# Designing a minibinder against a putative quinol monooxygenase

The target is a putative quinol monooxygenase from Microbacterium.

Target sequence: MAENTEAAVVVTVFTPRPEGKGELIEALREYLPEVHREEGCLLYAIHDAENGTIVLIEKWSSHAHLDRHNESPGLAELDRRVAPFLAAPTTWTTMNPLLTELGPAAAL

Starting binder sequence: PSPYARTLAGLTILRRKLEVKKRKRRVLAAEGLAGSPPDEELARKARELQSEIDGEEAWLRSQ

The two are predicted to dock like this:
Amino acid sequence: MAENTEAAVVVTVFTPRPEGKGELIEALREYLPEVHREEGCLLYAIHDAENGTIVLIEKWSSHAHLDRHNESPGLAELDRRVAPFLAAPTTWTTMNPLLTELGPAAAL
Amino acid sequence: PSPYARTLAGLTILRRKLEVKKRKRRVLAAEGLAGSPPDEELARKARELQSEIDGEEAWLRSQ
Repeated sequence: MAENTEAAVVVTVFTPRPEGKGELIEALREYLPEVHREEGCLLYAIHDAENGTIVLIEKWSSHAHLDRHNESPGLAELDRRVAPFLAAPTTWTTMNPLLTELGPAAAL
Repeated sequence: PSPYARTLAGLTILRRKLEVKKRKRRVLAAEGLAGSPPDEELARKARELQSEIDGEEAWLRSQ
């Protein structure tokens, strides 16, 4: 549907120091309920990747909702809280869904 | 000097705000071209925002 073709998807990667991974996960555990209540948040899910990173997959109803999230004080506070536990800067890739008309298995 | 701290957190916060600014510039540029006739004020605002983006990116590269 047209609404889904305007959604924003983000893959974010946190690279924790080995001794900081537990604290990173705990910071995210405490943060996730807040972001799940943000308008337009359709998905905000963390994953323990086999290479030792924590991979966050996000979906937002629109890029405007994502913009509001990226400028939010809550996210800035998360960035401050997690920084001591990271071995490298957080990275992300913002994407537009493709081919979602093929069915629900083609969409996040 | 940037209002953002040179810490890892401050640089990440700036990078997030830059992403938003870049998207807003793209929207303004596209809207400026979409009208009949094209909207010169929106195009000018997009160029001004591009100048801000360029300055902030240069500062980031220097960190």

All structures and outcomes described here are computed predictions, and none comes from an experiment.

## Round 1: R23L

Relative to the starting design, would R23L be expected to raise or lower binding?

Lower it sharply, most likely. Arg23, on the binder's first helix, rests against the target's His63 and forms a salt bridge with its Asp67. With leucine, the binder cannot be placed reliably, perhaps because a hydrocarbon side chain offers that aspartate no polar partner. The starting design remains the incumbent, the best so far.

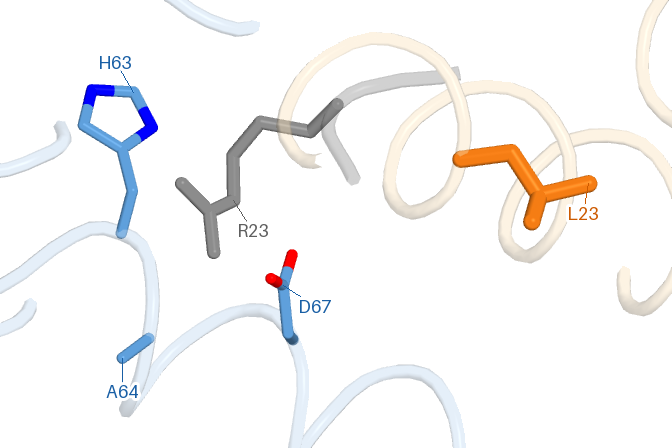
R23L overlaid on the earlier pose near target His63, Ala64 and Asp67, with the old side chain gray, the new one orange and target residues blue. In every panel, a dashed line is a polar contact in that particular model; the text goes by what most predictions agree on, which may be fewer bonds.

## Round 2: R16I

How does R16I stack up against the incumbent on predicted binding?

Far behind it. The binder's Arg16 reaches from the first helix to target Leu75 and Trp92 and pairs with target Asp79. The variant has no dependable pose. Isoleucine is short and uncharged, so the loss of both reach and salt bridge is a plausible cause.

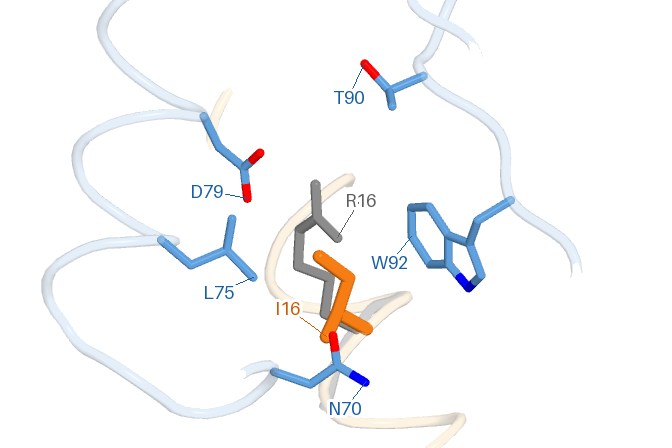
R16I overlaid on the earlier pose, with target Leu75, Asp79 and Trp92.

## Round 3: V20K

Is predicted binding increased, decreased or unchanged by V20K?

Greatly decreased. Val20, on the binder's first helix, lies against target Asp67 and Glu71. Lysine might seem a natural partner for these acids, yet no convincing complex emerges. Valine's compact, nonpolar shape may matter more here than complementary charge.

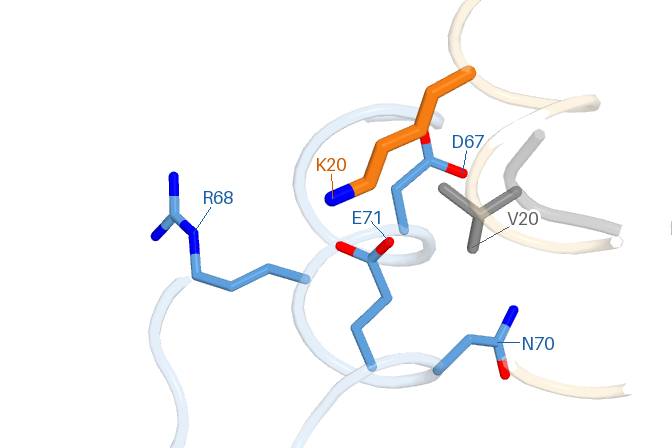
V20K overlaid on the earlier pose, with target Asp67, Arg68, Asn70 and Glu71.

## Round 4: R15M

Would the binder be expected to bind better or worse after R15M?

Neither; it should be similar. Arg15, on the binder's first helix, hydrogen-bonds to the backbone of target Thr90 and leans on target Trp92. Methionine keeps only the tryptophan contact, which suggests that the hydrogen bond is dispensable and a long, flexible side chain suffices. The incumbent stays.

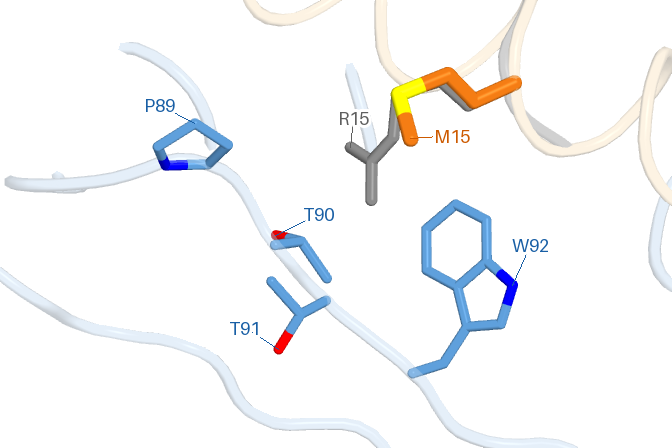
R15M beside target Pro89, Thr90, Thr91 and Trp92.

## Round 5: L8R

Is L8R predicted to be a favorable change for binding?

No, strongly unfavorable. Leu8, early in the binder's first helix, sits on a nonpolar patch formed by target Ala83, Leu86 and Pro89. With arginine, the binder's placement becomes uncertain, probably because the patch cannot compensate a charged group for the water it displaces.

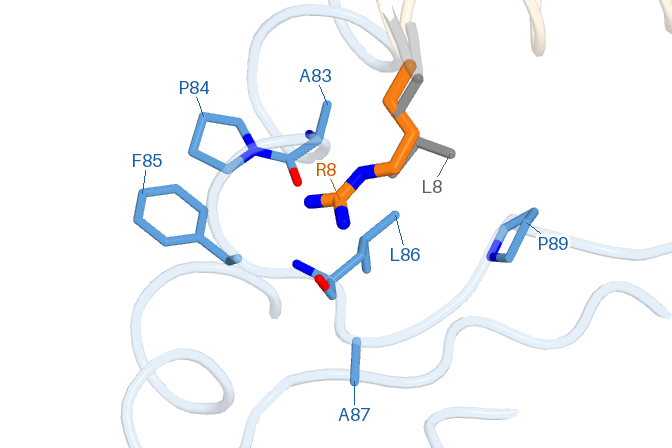
L8R overlaid on the earlier pose, with target Ala83, Leu86 and Pro89.

## Round 6: K24Y

Does K24Y enhance predicted binding?

No, it reduces it greatly. Lys24, on the binder's first helix, only grazes target Glu71, yet the tyrosine variant finds no reliable pose. Lysine may suit this acidic edge, but so faint a contact does not explain so large a loss.

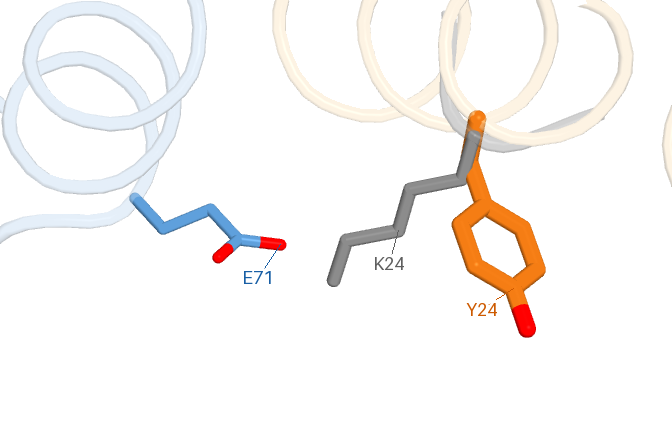
K24Y overlaid on the earlier pose, with target Glu71.

## Round 7: T7L

Would T7L be expected to raise or lower binding relative to the incumbent?

Lower it, most likely by a lot. Thr7, on the binder's first helix, makes no lasting contact with the target, but with leucine the complex is no longer predicted with confidence. The contacts offer no explanation.

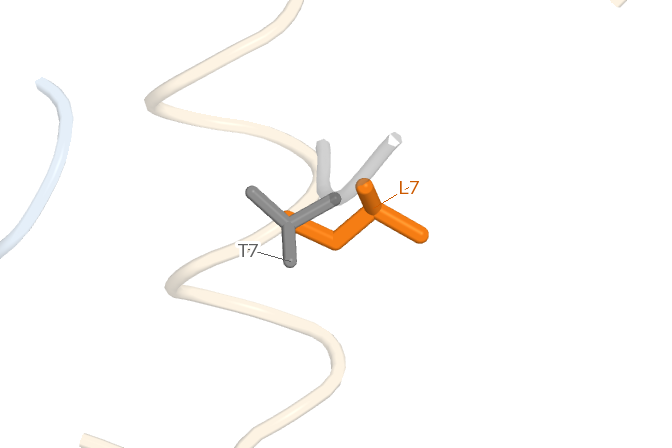
T7L overlaid on the earlier pose, with no target residue close enough to draw.

## Round 8: R6V

How does R6V compare with the incumbent on modelled binding?

It comes out ahead. Neither arginine nor valine at this first-helix position steadily touches the target. The gains appear elsewhere: binder Ala5 now meets target Ala83 and Pro84, and binder Arg16 reaches target Asn70. The effect seems indirect, perhaps a small adjustment in how the helix sits. R6V is carried forward in the new incumbent.

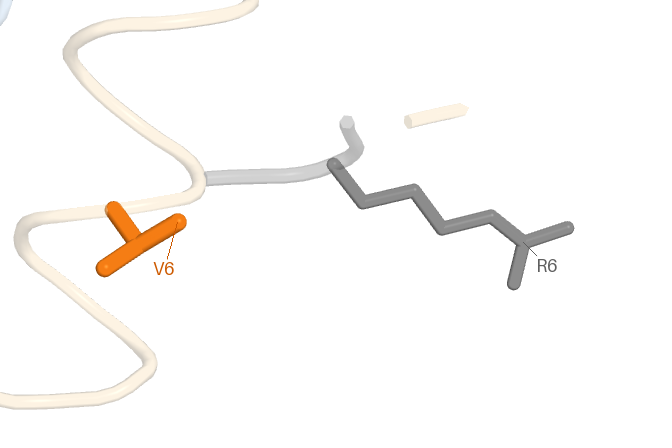
R6V, with the old binder overlaid on the new pose and no target residue close enough to draw.

## Round 9: T12V

Does T12V leave predicted binding increased, decreased or unchanged?

Decreased. Thr12, on the binder's first helix, contacts target Asp79 and Trp92. Valine keeps these and adds target Pro89 and Thr90. Meanwhile, binder Lys24 gains a salt bridge to target Glu71, and binder Arg16 loses target Asn70. Broader contact does not help here, possibly because threonine's hydroxyl is a better neighbor for the aspartate than a methyl group is.

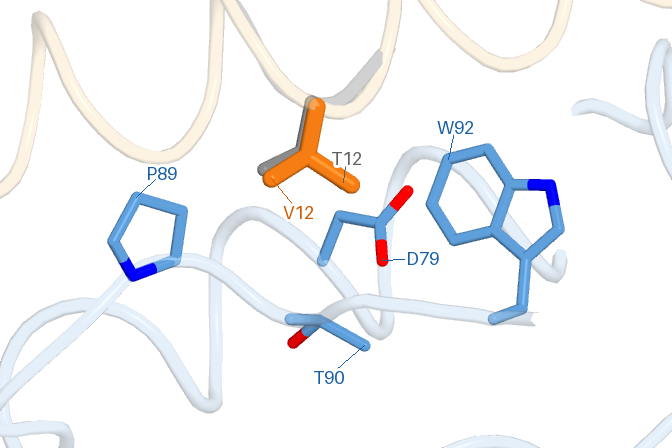
T12V among target Asp79, Pro89, Thr90 and Trp92.

## Round 10: E19Q

Is the binder predicted to bind better or worse after E19Q?

About equally well. Glu19, on the binder's first helix, hydrogen-bonds to target Trp92 and Thr94, and glutamine does the same, so hydrogen bonding appears to matter more than charge. Elsewhere, binder Lys24 forms a salt bridge with target Glu71, while binder Arg16 parts from target Asn70. The incumbent keeps glutamate.

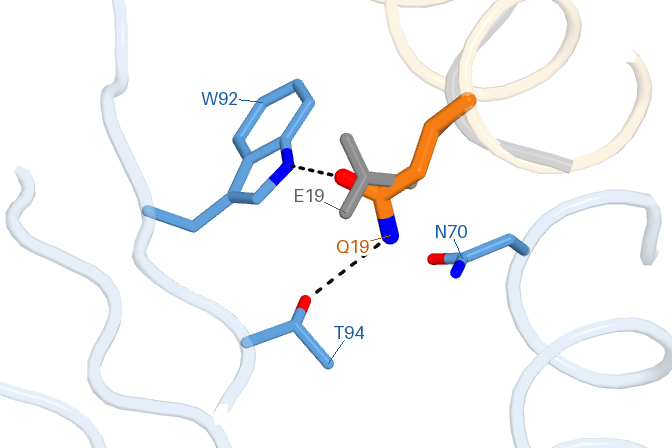
E19Q beside target Asn70, Trp92 and Thr94.

## Round 11: K24D

Would K24D be a favorable change for predicted binding?

No, unfavorable. Where the binder's Lys24 brushes target Glu71, aspartate puts a negative charge near target Asp67. Repulsion probably contributes, although the result with tyrosine suggests that losing lysine is costly in itself.

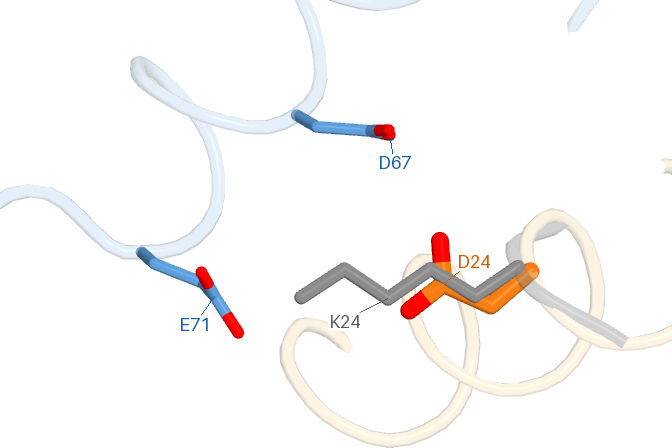
K24D near target Asp67 and Glu71.

## Round 12: A30M

Is A30M expected to enhance binding?

No, it is expected to reduce it. Late in the binder's first helix, alanine and methionine alike only skim target Met1. Farther away, binder Ala5 loses target Ala83 and Pro84, and binder Arg16 loses target Asn70. These are the contacts that arrived with R6V, so the larger side chain may disturb the seating of the helix.

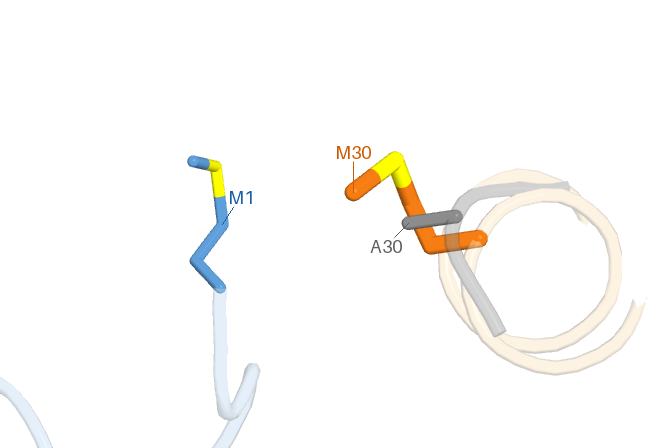
A30M beside target Met1.

## Round 13: L8F

Relative to the incumbent, should L8F raise or lower computed binding?

Lower it, most likely. The binder's Leu8 touches target Ala83, Leu86 and Pro89. Phenylalanine exchanges the first of these for target Ala87 and Ala88, and binder Arg16 loses target Asn70. Together with L8R, this suggests that the patch prefers leucine's size and shape as well as its nonpolar character.

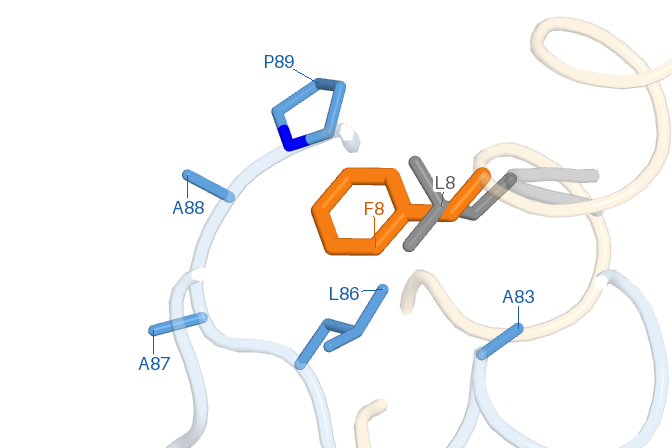
L8F against target Ala83, Leu86, Ala87, Ala88 and Pro89.

## Round 14: Y4H

Where does Y4H stand against the incumbent on predicted binding?

Roughly level. Tyr4, near the start of the binder's first helix, makes only glancing contact with target Arg17, Leu86 and Ala87, and histidine just brushes the arginine. Neither ring appears to contribute much, and the substitution is not kept.

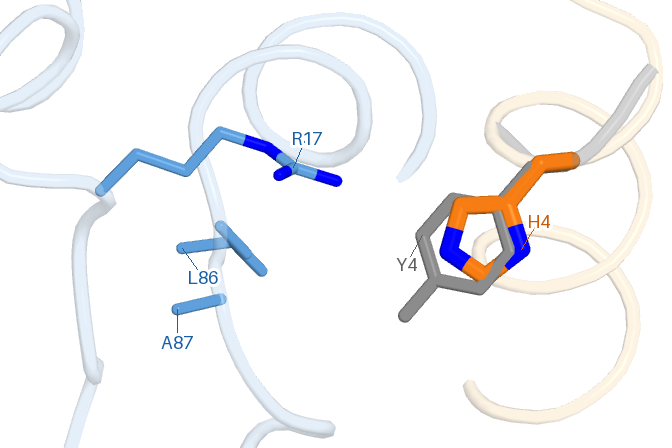
Y4H near target Arg17, Leu86 and Ala87.

## Round 15: E56F

With E56F, is modelled binding increased, decreased or unchanged?

Increased. Position 56 lies on the binder's second helix, where neither residue has a lasting target contact. On the first helix, however, Leu11 now meets target Pro89 and Lys21 forms a salt bridge with target Glu71, while Leu8 leaves target Ala83. Phenylalanine may alter how the helices settle together, though the contacts do not establish this. E56F joins R6V in the incumbent.

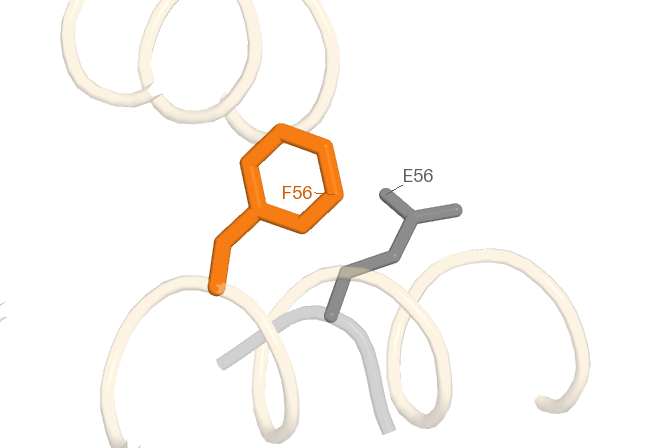
E56F, with the old binder overlaid on the new pose and no target residue close enough to draw.

## Round 16: V20T

Would predicted binding be better or worse after V20T?

Much worse, apparently. The binder's Val20 rests on target Asp67 and Glu71, and threonine, despite its similar shape, leaves no trustworthy pose. Since lysine also fares badly, the position seems to need a nonpolar side chain, perhaps to cover the carbon portions of those acidic residues.

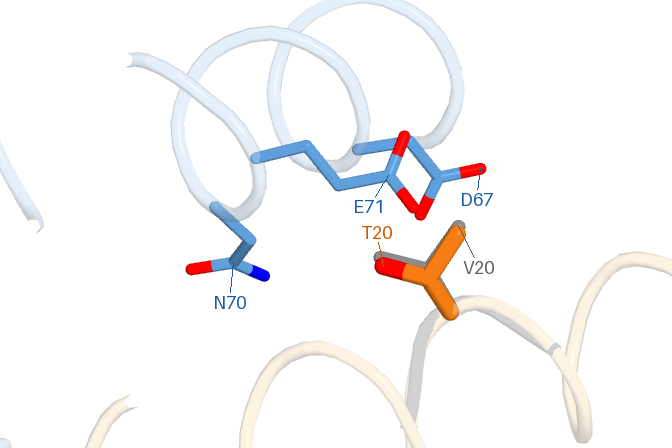
V20T overlaid on the earlier pose, with target Asp67, Asn70 and Glu71.

## Round 17: R23N

Is R23N a favorable substitution for predicted binding?

It is neutral. In the incumbent, Arg23 hydrogen-bonds to target Asn4, lies against target His63 and Asp67, and forms a salt bridge with the latter. Asparagine gives up the histidine contact and the salt bridge but hydrogen-bonds to both Asn4 and Asp67. Set beside R23L, tried on an earlier design, this suggests that polar bonding matters more than charge. The incumbent retains arginine.

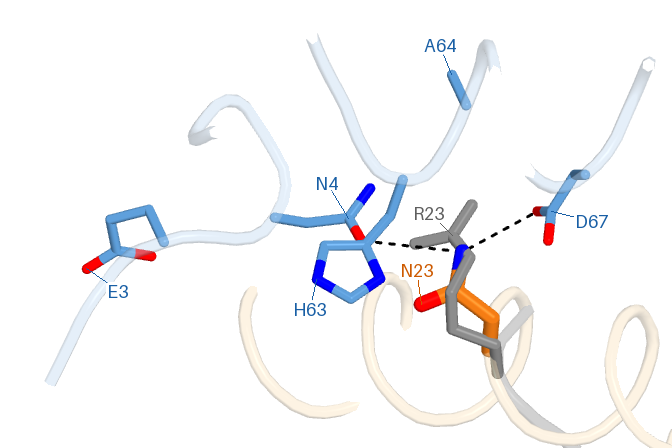
R23N among target Glu3, Asn4, His63, Ala64 and Asp67.

## Round 18: K24R

Does K24R enhance modelled binding?

No, it reduces it sharply. The binder's Lys24 lightly touches target Asp67 and Glu71, whereas arginine holds no lasting contact and the binder shifts on the target. Positive charge alone is evidently not enough, and the contacts do not reveal why lysine beats every replacement tried.

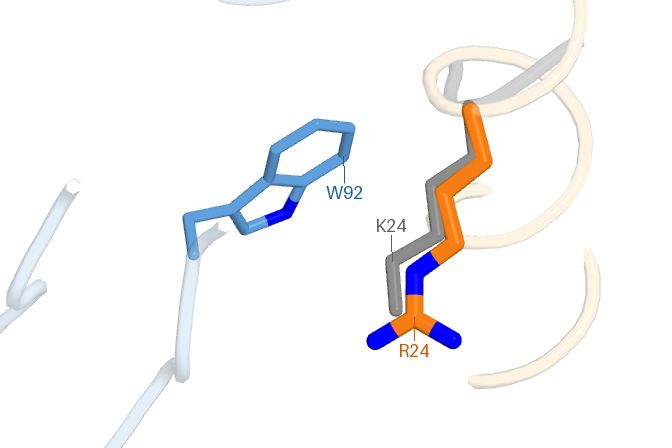
K24R, with the old binder overlaid on the new pose and target Trp92 drawn.

## Round 19: R15L

Would R15L be expected to raise or lower binding against the incumbent?

Lower it greatly, most likely. The incumbent's Arg15 lies against target Trp92, and so does leucine. Yet binder Leu11 loses target Pro89, binder Arg16 loses target Asn70, and binder Lys21 loses its salt bridge to target Glu71. Methionine is tolerated in the starting design, so leucine's shorter, branched shape is a likelier cause than the missing charge, though the two backgrounds differ.

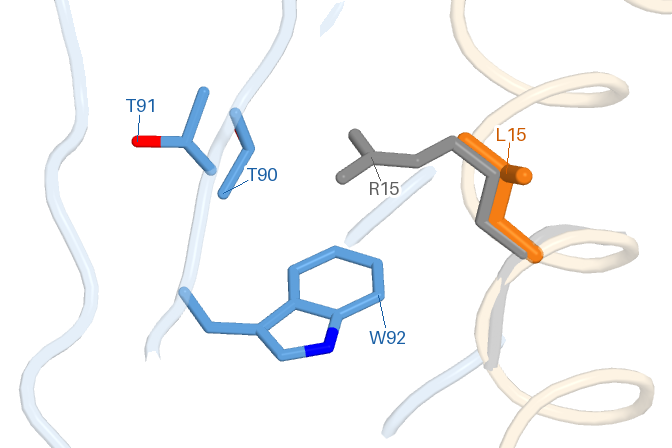
R15L beside target Thr90, Thr91 and Trp92.

## The final design: R6V/E56F

The best design overall carries R6V/E56F. It is predicted to bind far better than the starting design, with a confidently modelled interface.

Final sequence: PSPYAVTLAGLTILRRKLEVKKRKRRVLAAEGLAGSPPDEELARKARELQSEIDGFEAWLRSQ

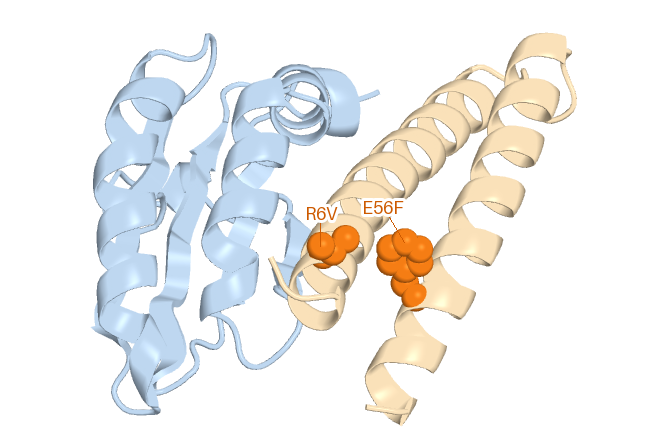
The final complex, with the target pale blue, the binder pale orange and the R6V/E56F side chains as orange spheres.

## What this target wants from a binder

The predictions favor an interface carried by the binder's first helix. Its early turns supply nonpolar side chains: Ala5, Leu8 and Leu11 cover the target's stretch from Ala83 to Pro89, while Ala9 and Ile13 meet the target helix bearing Ala76, Asp79 and Arg80. At binder position 8, leucine is preferred to arginine or phenylalanine.

Around target Asp79 and Trp92, the predictions favor a binder with threonine rather than valine at 12, a long flexible side chain at 15, arginine at 16, and a hydrogen-bonding glutamate or glutamine at 19. Facing target Asp67 and Glu71, they favor valine at 20, a polar arginine or asparagine at 23, and lysine at 24. Binder Lys21 and Arg26 add salt bridges to target Glu71 and Glu3, though neither position is tested.

The changes to avoid in the binder are leucine at 15 or 23, isoleucine at 16, lysine or threonine at 20, and casual replacement of Thr7, Lys24 or Ala30, which matter despite little or no target contact. Both predicted gains come from replacing a charged residue with a nonpolar one away from the contact surface, so such positions deserve individual testing while the interface residues are preserved.